Researcher: The target is thiol reductase thioredoxin from Flavobacteriales: MSKFGELIDSEMPILLDFYTDWNEASTSMHPVLKDVAAAIGDKGKVIKINVDKNNELAQALRIKGLPTLMIYKSGEMVWRQSGEQDANTLINLLNEFI

The starting nanobody, numbered sequentially rather than by an antibody scheme, is: QVQLQESGGGLVQAGGSLRLSCAASGYIYGISAMAWYRQAPGKEREFVAAIQRGGKTFYADSVKGRFTISRDNAKNTVYLQMNSLKPEDTAVYYCAASYFRRGVFYYYWGQGTQVTVSS

Predicted starting complex, target first:
């Protein structure tokens, strides 16, 4: 099982944020994700993935725009969207899969 | 629509230098940053360097200290000065421009320029 496969093979929801360091718009999500992580606690995980350090994965997942956010549960992608999101939207989405 | 034209590639001996240029034209007002990527045969495309509109620069660890990215805003052109070139730097070098719209960052890509470093 790949490291990514192991990461998403979890009964709790996993929120992924795909970003690059050199684009301020894609890094603007990091404070929002800190708030989301604080709100969901141990009921889920928030993971940031740098696409420039994970090129094969980003291509396999067809990452076209940044930021791109995904929710996985039990190895399955249950939600995906490109663009910035606010913390309340992400918290509500994660709670639907807890 | 944005067009990107790379130039300055070629053949150079190890230890040598090259300067790549990428000129942007068309509807450039949405461009927030420009970057260089490279792809060697049989390998994934990899990040090399980027420069944001405000002048902040970023480099991959493998090129830090040898490559310098710079920008001429009057010409809408980004440069990559490549010094102390190694055979491992052999690749097609692609210019990329970031376009920001509705909270999403997208890439425009050039067609690439070949850099070959002989030992």
């Amino acid at each position: 099982m790949s490291k990514f496969g192991e990461l998403i093979d979890s009964e709790m929801p996993i929120l992924l944020d795909f970003y690059t360091d050199w684009n301020e718009a894609s890094t603007s999500m990091h404070p929002v994700l800190k708030d989301v992580a604080a709100a969901i606690g141990d009921k889920g995980k928030v993971i940031k993935i740098n696409v420039d350090k994970n090129n094969e994965l980003a291509q396999a997942l067809r990452i076209k725009g940044l930021p791109t956010l995904m929710i996985y549960k039990s190895g399955e992608m249950v939600w995906r969207q490109s663009g910035e999101q606010d913390a309340n939207t992400l918290i509500n989405l994660l709670n639907e899969f807890i | 629509q944005v067009q990107l034209q790379e130039s300055g590639g070629g053949l150079v001996q190890a230890g040598g230098s090259l300067r790549l240029s990428c000129a942007a034209s068309g509807y450039i007002y949405g461009i927030s940053a420009m970057a260089w990527y490279r792809q060697a045969p049989g390998k994934e495309r990899e990040f090399v360097a980027a420069i944001q509109r405000g002048g902040k620069t970023f480099y991959a660890d493998s090129v830090k200290g040898r490559f310098t990215i710079s920008r001429d805003n009057a010409k809408n052109t980004v440069y990559l000065q490549m010094n102390s070139l190694k055979p491992e730097d052999t690749a097609v070098y692609y210019c990329a421009a970031s376009y920001f719209r509705r909270g999403v960052f997208y890439y425009y890509w050039g067609q690439g320029t070949q850099v070959t470093v002989s030992s």

Modeller: All structures and binding effects here are predictions; none is measured.

Researcher: Does G103->L, in CDR3, hurt the nanobody's binding?

Modeller: Yes, it hurts predicted binding. G103 only grazes the target's L66, P67, G83 and E84. The leucine design has no reliable pose, so contacts cannot explain the loss. The start remains our reference.

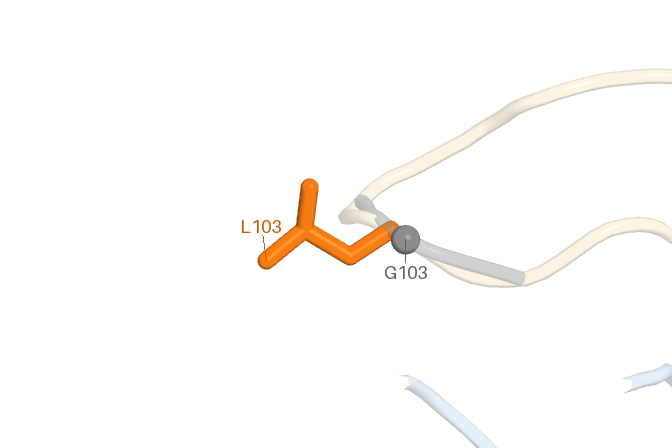
G103->L is shown with the old residue gray and the new orange; target residues, otherwise blue, are too distant to be drawn. Throughout, dashed lines are the polar contacts of just the one model drawn; a bond that most other predictions lack is treated as absent in the text.

Researcher: Tell me plainly whether F58->V, in CDR2, helps or harms binding.

Modeller: It harms, by prediction. F58 rests against the target's D21 and W22. Valine probably cannot replace that broad aromatic surface, though this design's pose is uncertain.

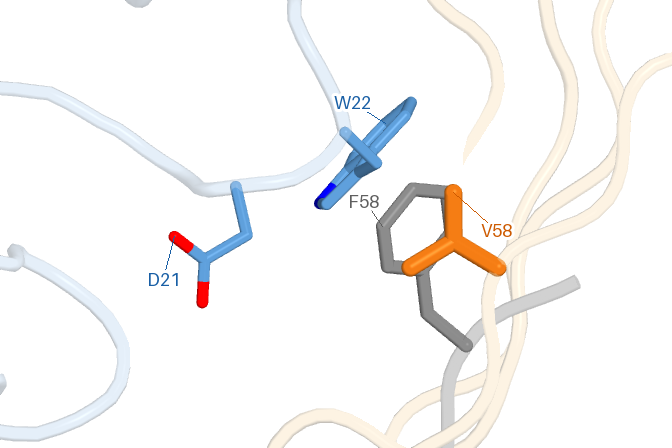
F58->V is shown with target D21 and W22.

Researcher: Is complex formation favoured or disfavoured by F105->S, in CDR3?

Modeller: Strongly favoured in the model. Phenylalanine packs against the target's N23, whereas serine hydrogen-bonds to it, keeping the backbone bond to target L66. A small hydroxyl seems to suit this polar loop residue. Binder G103 also gains a backbone bond to target E84, while binder R45 loses one to target N55. This design becomes the reference.

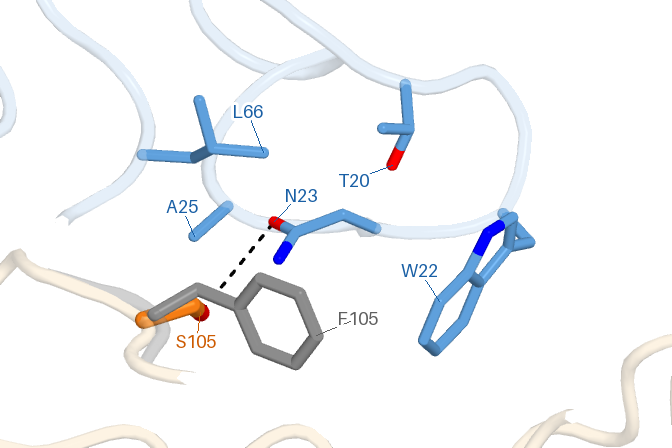
F105->S is shown with target T20, W22, N23, A25 and L66.

Researcher: Does the S105->L variant still hold onto the target as well?

Modeller: No, its predicted hold is far weaker. Leucine keeps the backbone bond to target L66 and touches N23 and A25, but its side chain cannot hydrogen-bond. The bonds from binder G103 to target E84 and binder Y107 to target T20 also disappear.

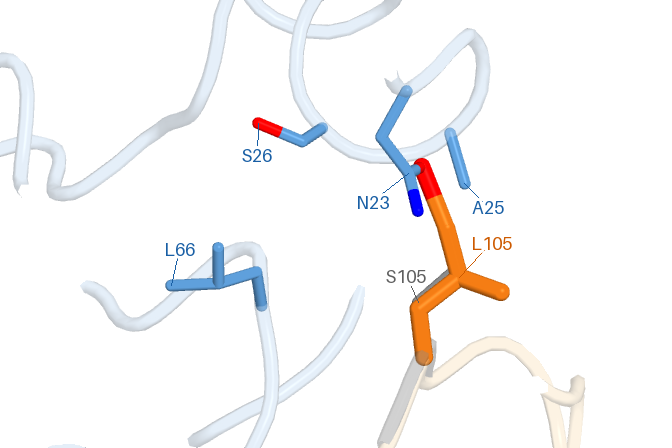
S105->L is shown with target N23, A25, S26 and L66.

Researcher: Does S105->R hurt binding?

Modeller: Yes, predicted binding suffers greatly. No dependable pose emerges, so I can only infer that arginine, although polar, is too long for the site where serine bonds to target N23 and L66.

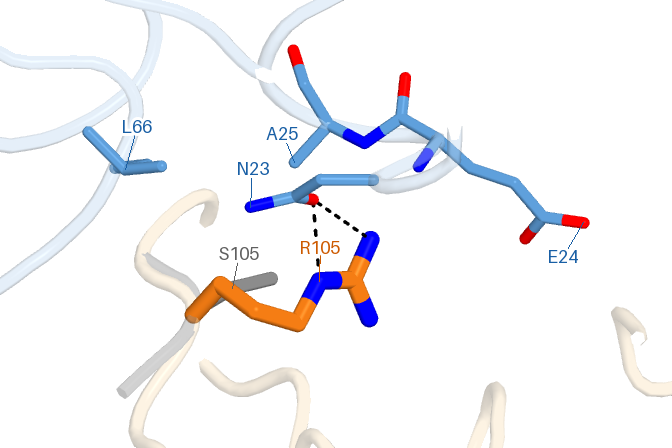
S105->R is shown with target N23, E24, A25 and L66.

Researcher: Does F100->Y, in CDR3, help or harm?

Modeller: It helps predicted binding. The ring still lies against target A25, and the added hydroxyl hydrogen-bonds to target E84, whose carboxylate is a good acceptor. Binder R45 also regains its backbone bond to target N55. The reference now carries S105 and Y100.

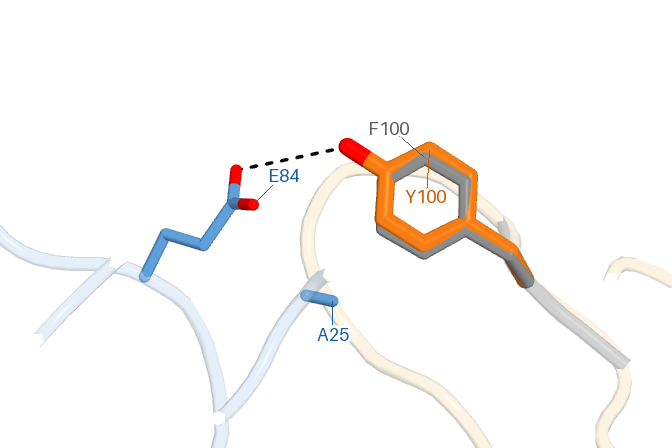
F100->Y is shown with target A25 and E84.

Researcher: On this reference, is complex formation favoured or disfavoured by G103->L?

Modeller: Neither; modelled formation is about the same. Both residues make the backbone bond to target E84, and leucine adds packing there without evident benefit. The intervening substitutions may seat the loop so that leucine is now tolerated. Glycine stays.

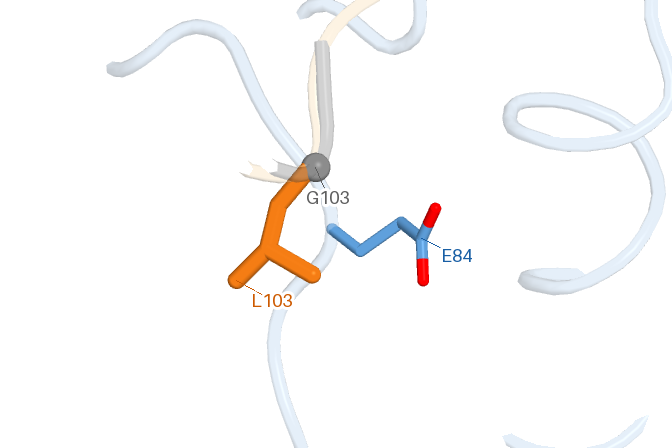
G103->L is shown with target E84.

Researcher: Does the Y100->H variant hold on as well as the reference?

Modeller: No, it is predicted to hold less well. Histidine merely brushes target A25 and E84, losing tyrosine's packing and hydrogen bond. Its smaller ring probably lacks the reach.

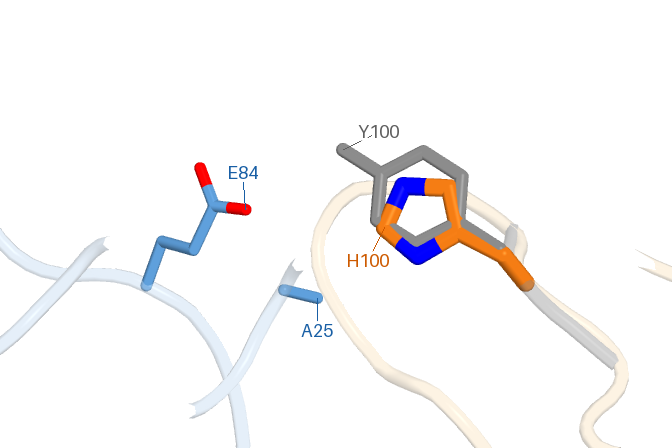
Y100->H is shown with target A25 and E84.

Researcher: With Y100 present, does S105->L hurt binding?

Modeller: Yes, severely, in the prediction. Leucine sits against target N23 and L66 with the backbone bond intact, but the hydrogen bond to N23 goes, as does binder Y107's bond to target T20. Nonpolar contact again seems a poor exchange for serine's hydroxyl.

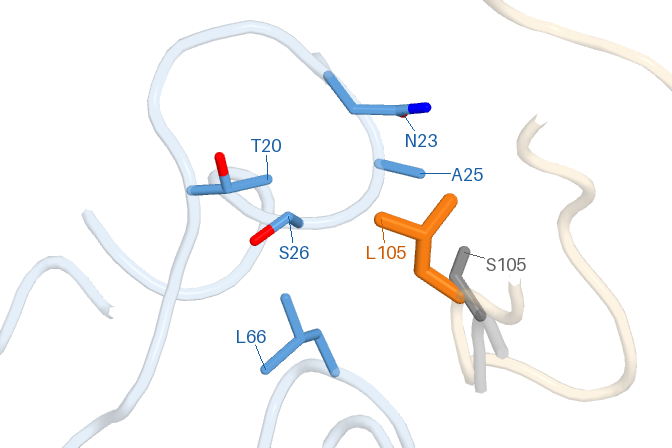
S105->L is shown with target T20, N23, A25, S26 and L66.

Researcher: Tell me whether Y107->F, in CDR3, helps or harms.

Modeller: It helps, as computed. Removing the hydroxyl gives up the bond to target T20, while the ring keeps target W22 and L66 and adds contact with N23. Binder S98 also loses a hydrogen bond to N23. Perhaps those bonds scarcely repay the cost of taking polar groups out of water. F107 joins the reference.

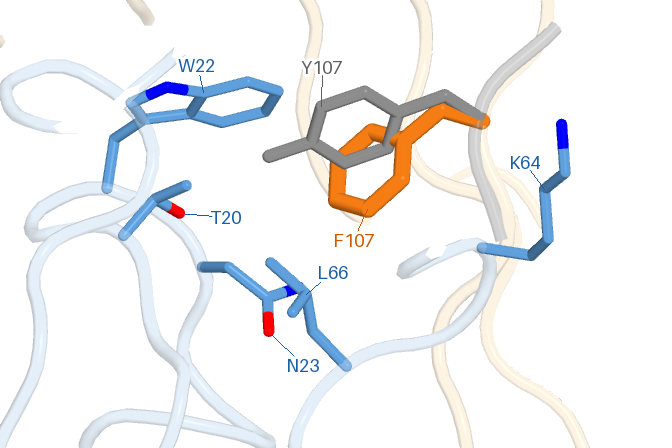
Y107->F is shown with target T20, W22, N23, K64 and L66.

Researcher: Is the complex favoured or disfavoured by S98->L, in CDR3?

Modeller: Neither, the model suggests. Serine touches target W22, and leucine reaches N23 too. However, binder F107 loses contact with N23 and binder Y106 with target K64, so the changes may cancel. Serine stays.

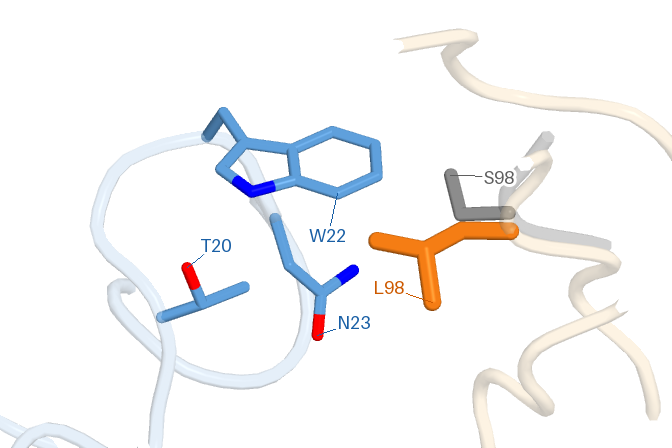
S98->L is shown with target T20, W22 and N23.

Researcher: With F107 in place, does the G103->L variant hold on as well?

Modeller: Yes, about as well, by prediction. The backbone bond to target E84 persists, and both leucine and binder Y100 gain packing against that glutamate. This brings no clear advantage, so the reference keeps glycine.

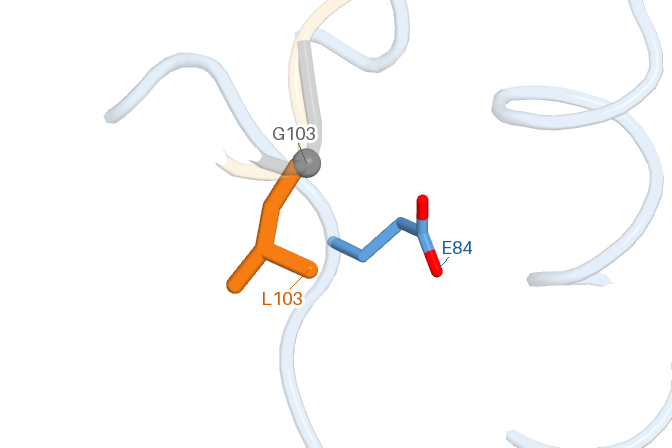
G103->L is shown beside target E84.

Researcher: Does Y106->H, in CDR3, hurt binding?

Modeller: No, predicted binding is essentially unchanged. Tyrosine lies along the target's K64 and G65, while histidine only skims G65, suggesting that this packing contributes little. Tyrosine stays.

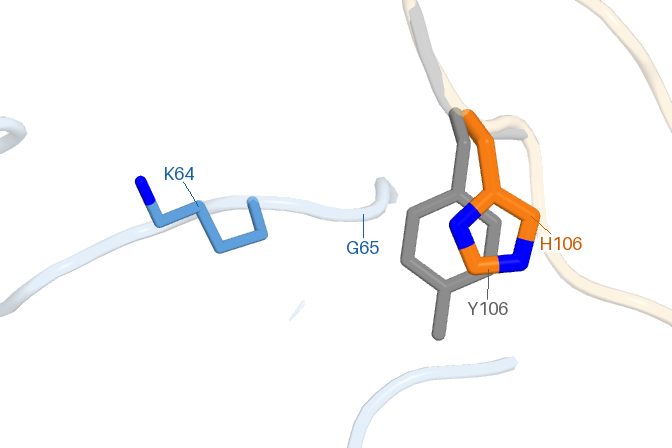
Y106->H is shown with target K64 and G65.

Researcher: Plainly, does Y100->I help or harm?

Modeller: It harms modelled binding. Isoleucine hardly reaches target A25 and has no hydroxyl for E84. Binder Y106 and F107 also lose their respective contacts with target K64 and N23. Hydrophobicity alone appears insufficient here.

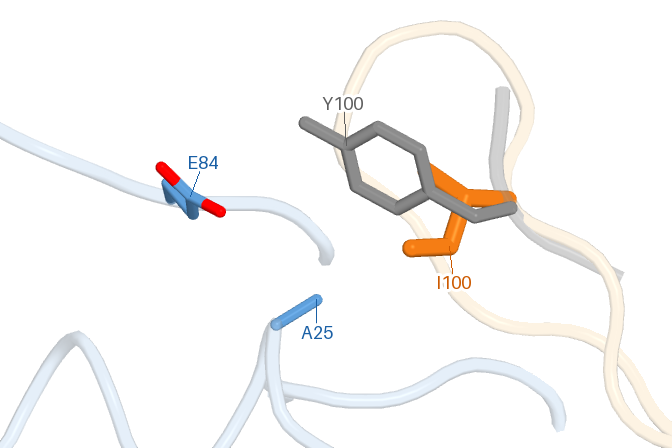
Y100->I is shown with target A25 and E84.

Researcher: Is complex formation favoured or disfavoured by the reversal S105->F?

Modeller: Strongly disfavoured in the prediction. The ring meets target N23 and A25, and the backbone bond to L66 survives, but the hydrogen bond to N23 is lost. Binder Y100 loses both target A25 and E84, and binder Y106 loses target K64. The bulky ring may crowd Y100 out.

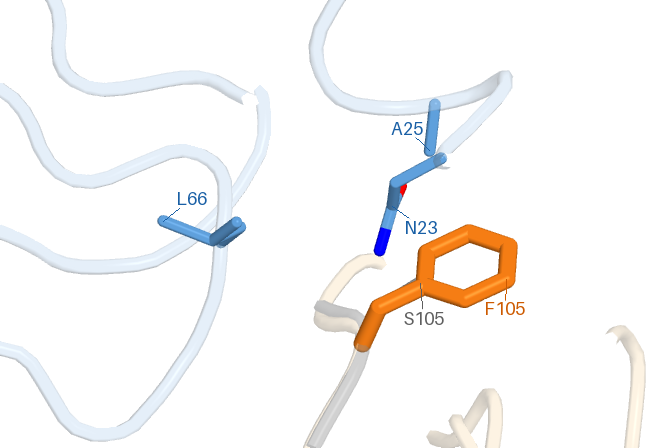
S105->F is shown with target N23, A25 and L66.

Researcher: Does the Y100->V variant keep its hold on the target?

Modeller: It is expected to hold less well. Valine makes scant contact with target A25 and no bond to E84, and binder Y106 and F107 lose the same contacts as with isoleucine. A short, branched side chain apparently cannot span this gap.

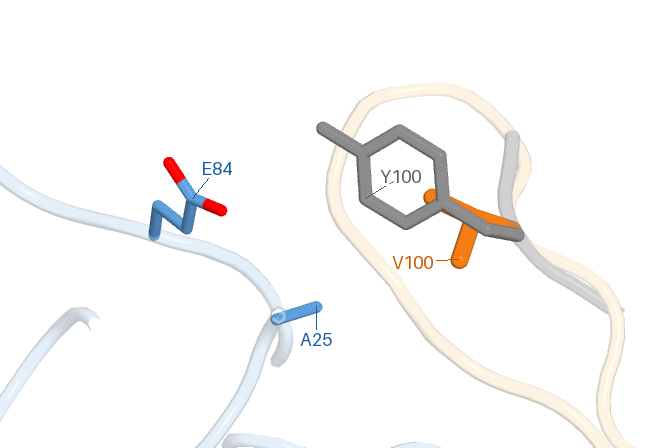
Y100->V is shown with target A25 and E84.

Researcher: Does Y106->D hurt binding?

Modeller: No, computed binding is much the same. Aspartate gives up tyrosine's packing, just grazing target G65, and forms no salt bridge with target K64 despite their opposite charges. The reference is unchanged.

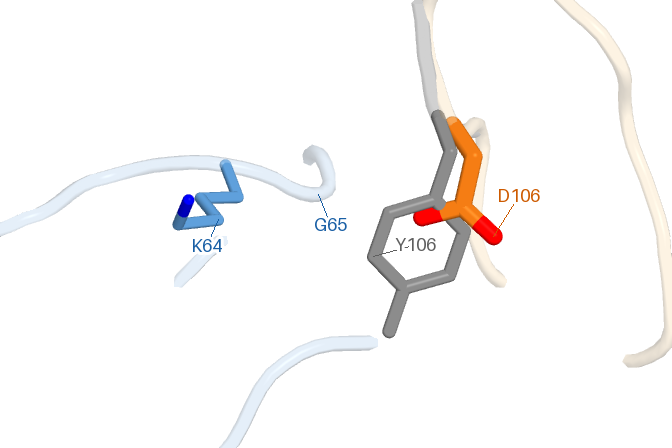
Y106->D is shown with target K64 and G65.

Researcher: Which design ranks best overall?

Modeller: The one combining F105->S, F100->Y and Y107->F, predicted to bind far better than the start, with a confidently modelled interface: QVQLQESGGGLVQAGGSLRLSCAASGYIYGISAMAWYRQAPGKEREFVAAIQRGGKTFYADSVKGRFTISRDNAKNTVYLQMNSLKPEDTAVYYCAASYYRRGVSYFYWGQGTQVTVSS

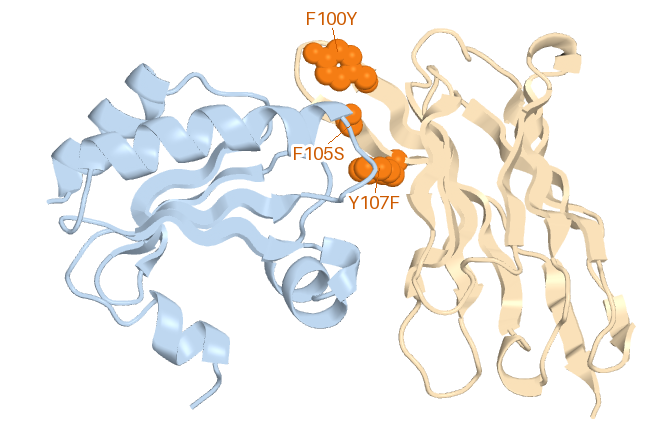
The whole final complex is shown with the target pale blue, the binder pale orange and the side chains that differ from the start as orange spheres.

Researcher: What does this target want from a binder?

Modeller: The predictions favour surrounding the target's W22 with binder A33, A35, Y37, F47, A50, F58, S98 and F107. Binder Y37 hydrogen-bonds to target W22 and D52, and binder Q52 to the W22 backbone. Most of these positions are not varied, so their importance is inferred from contacts, but phenylalanine is preferred over valine at 58 and over tyrosine at 107.

In CDR3, they favour backbone bonds from binder 103 and 105 to target E84 and L66, supported by two well-placed hydroxyls: a small serine at 105 for target N23, and a long, aromatic tyrosine at 100 spanning target A25 and E84. Binder 98 and 106 tolerate the substitutions tried without benefit, as does 103 once S105 and Y100 are present. The predictions argue against shorter side chains or a missing hydroxyl at 100 and, most strongly, against bulk at 105, whether aliphatic, aromatic or charged.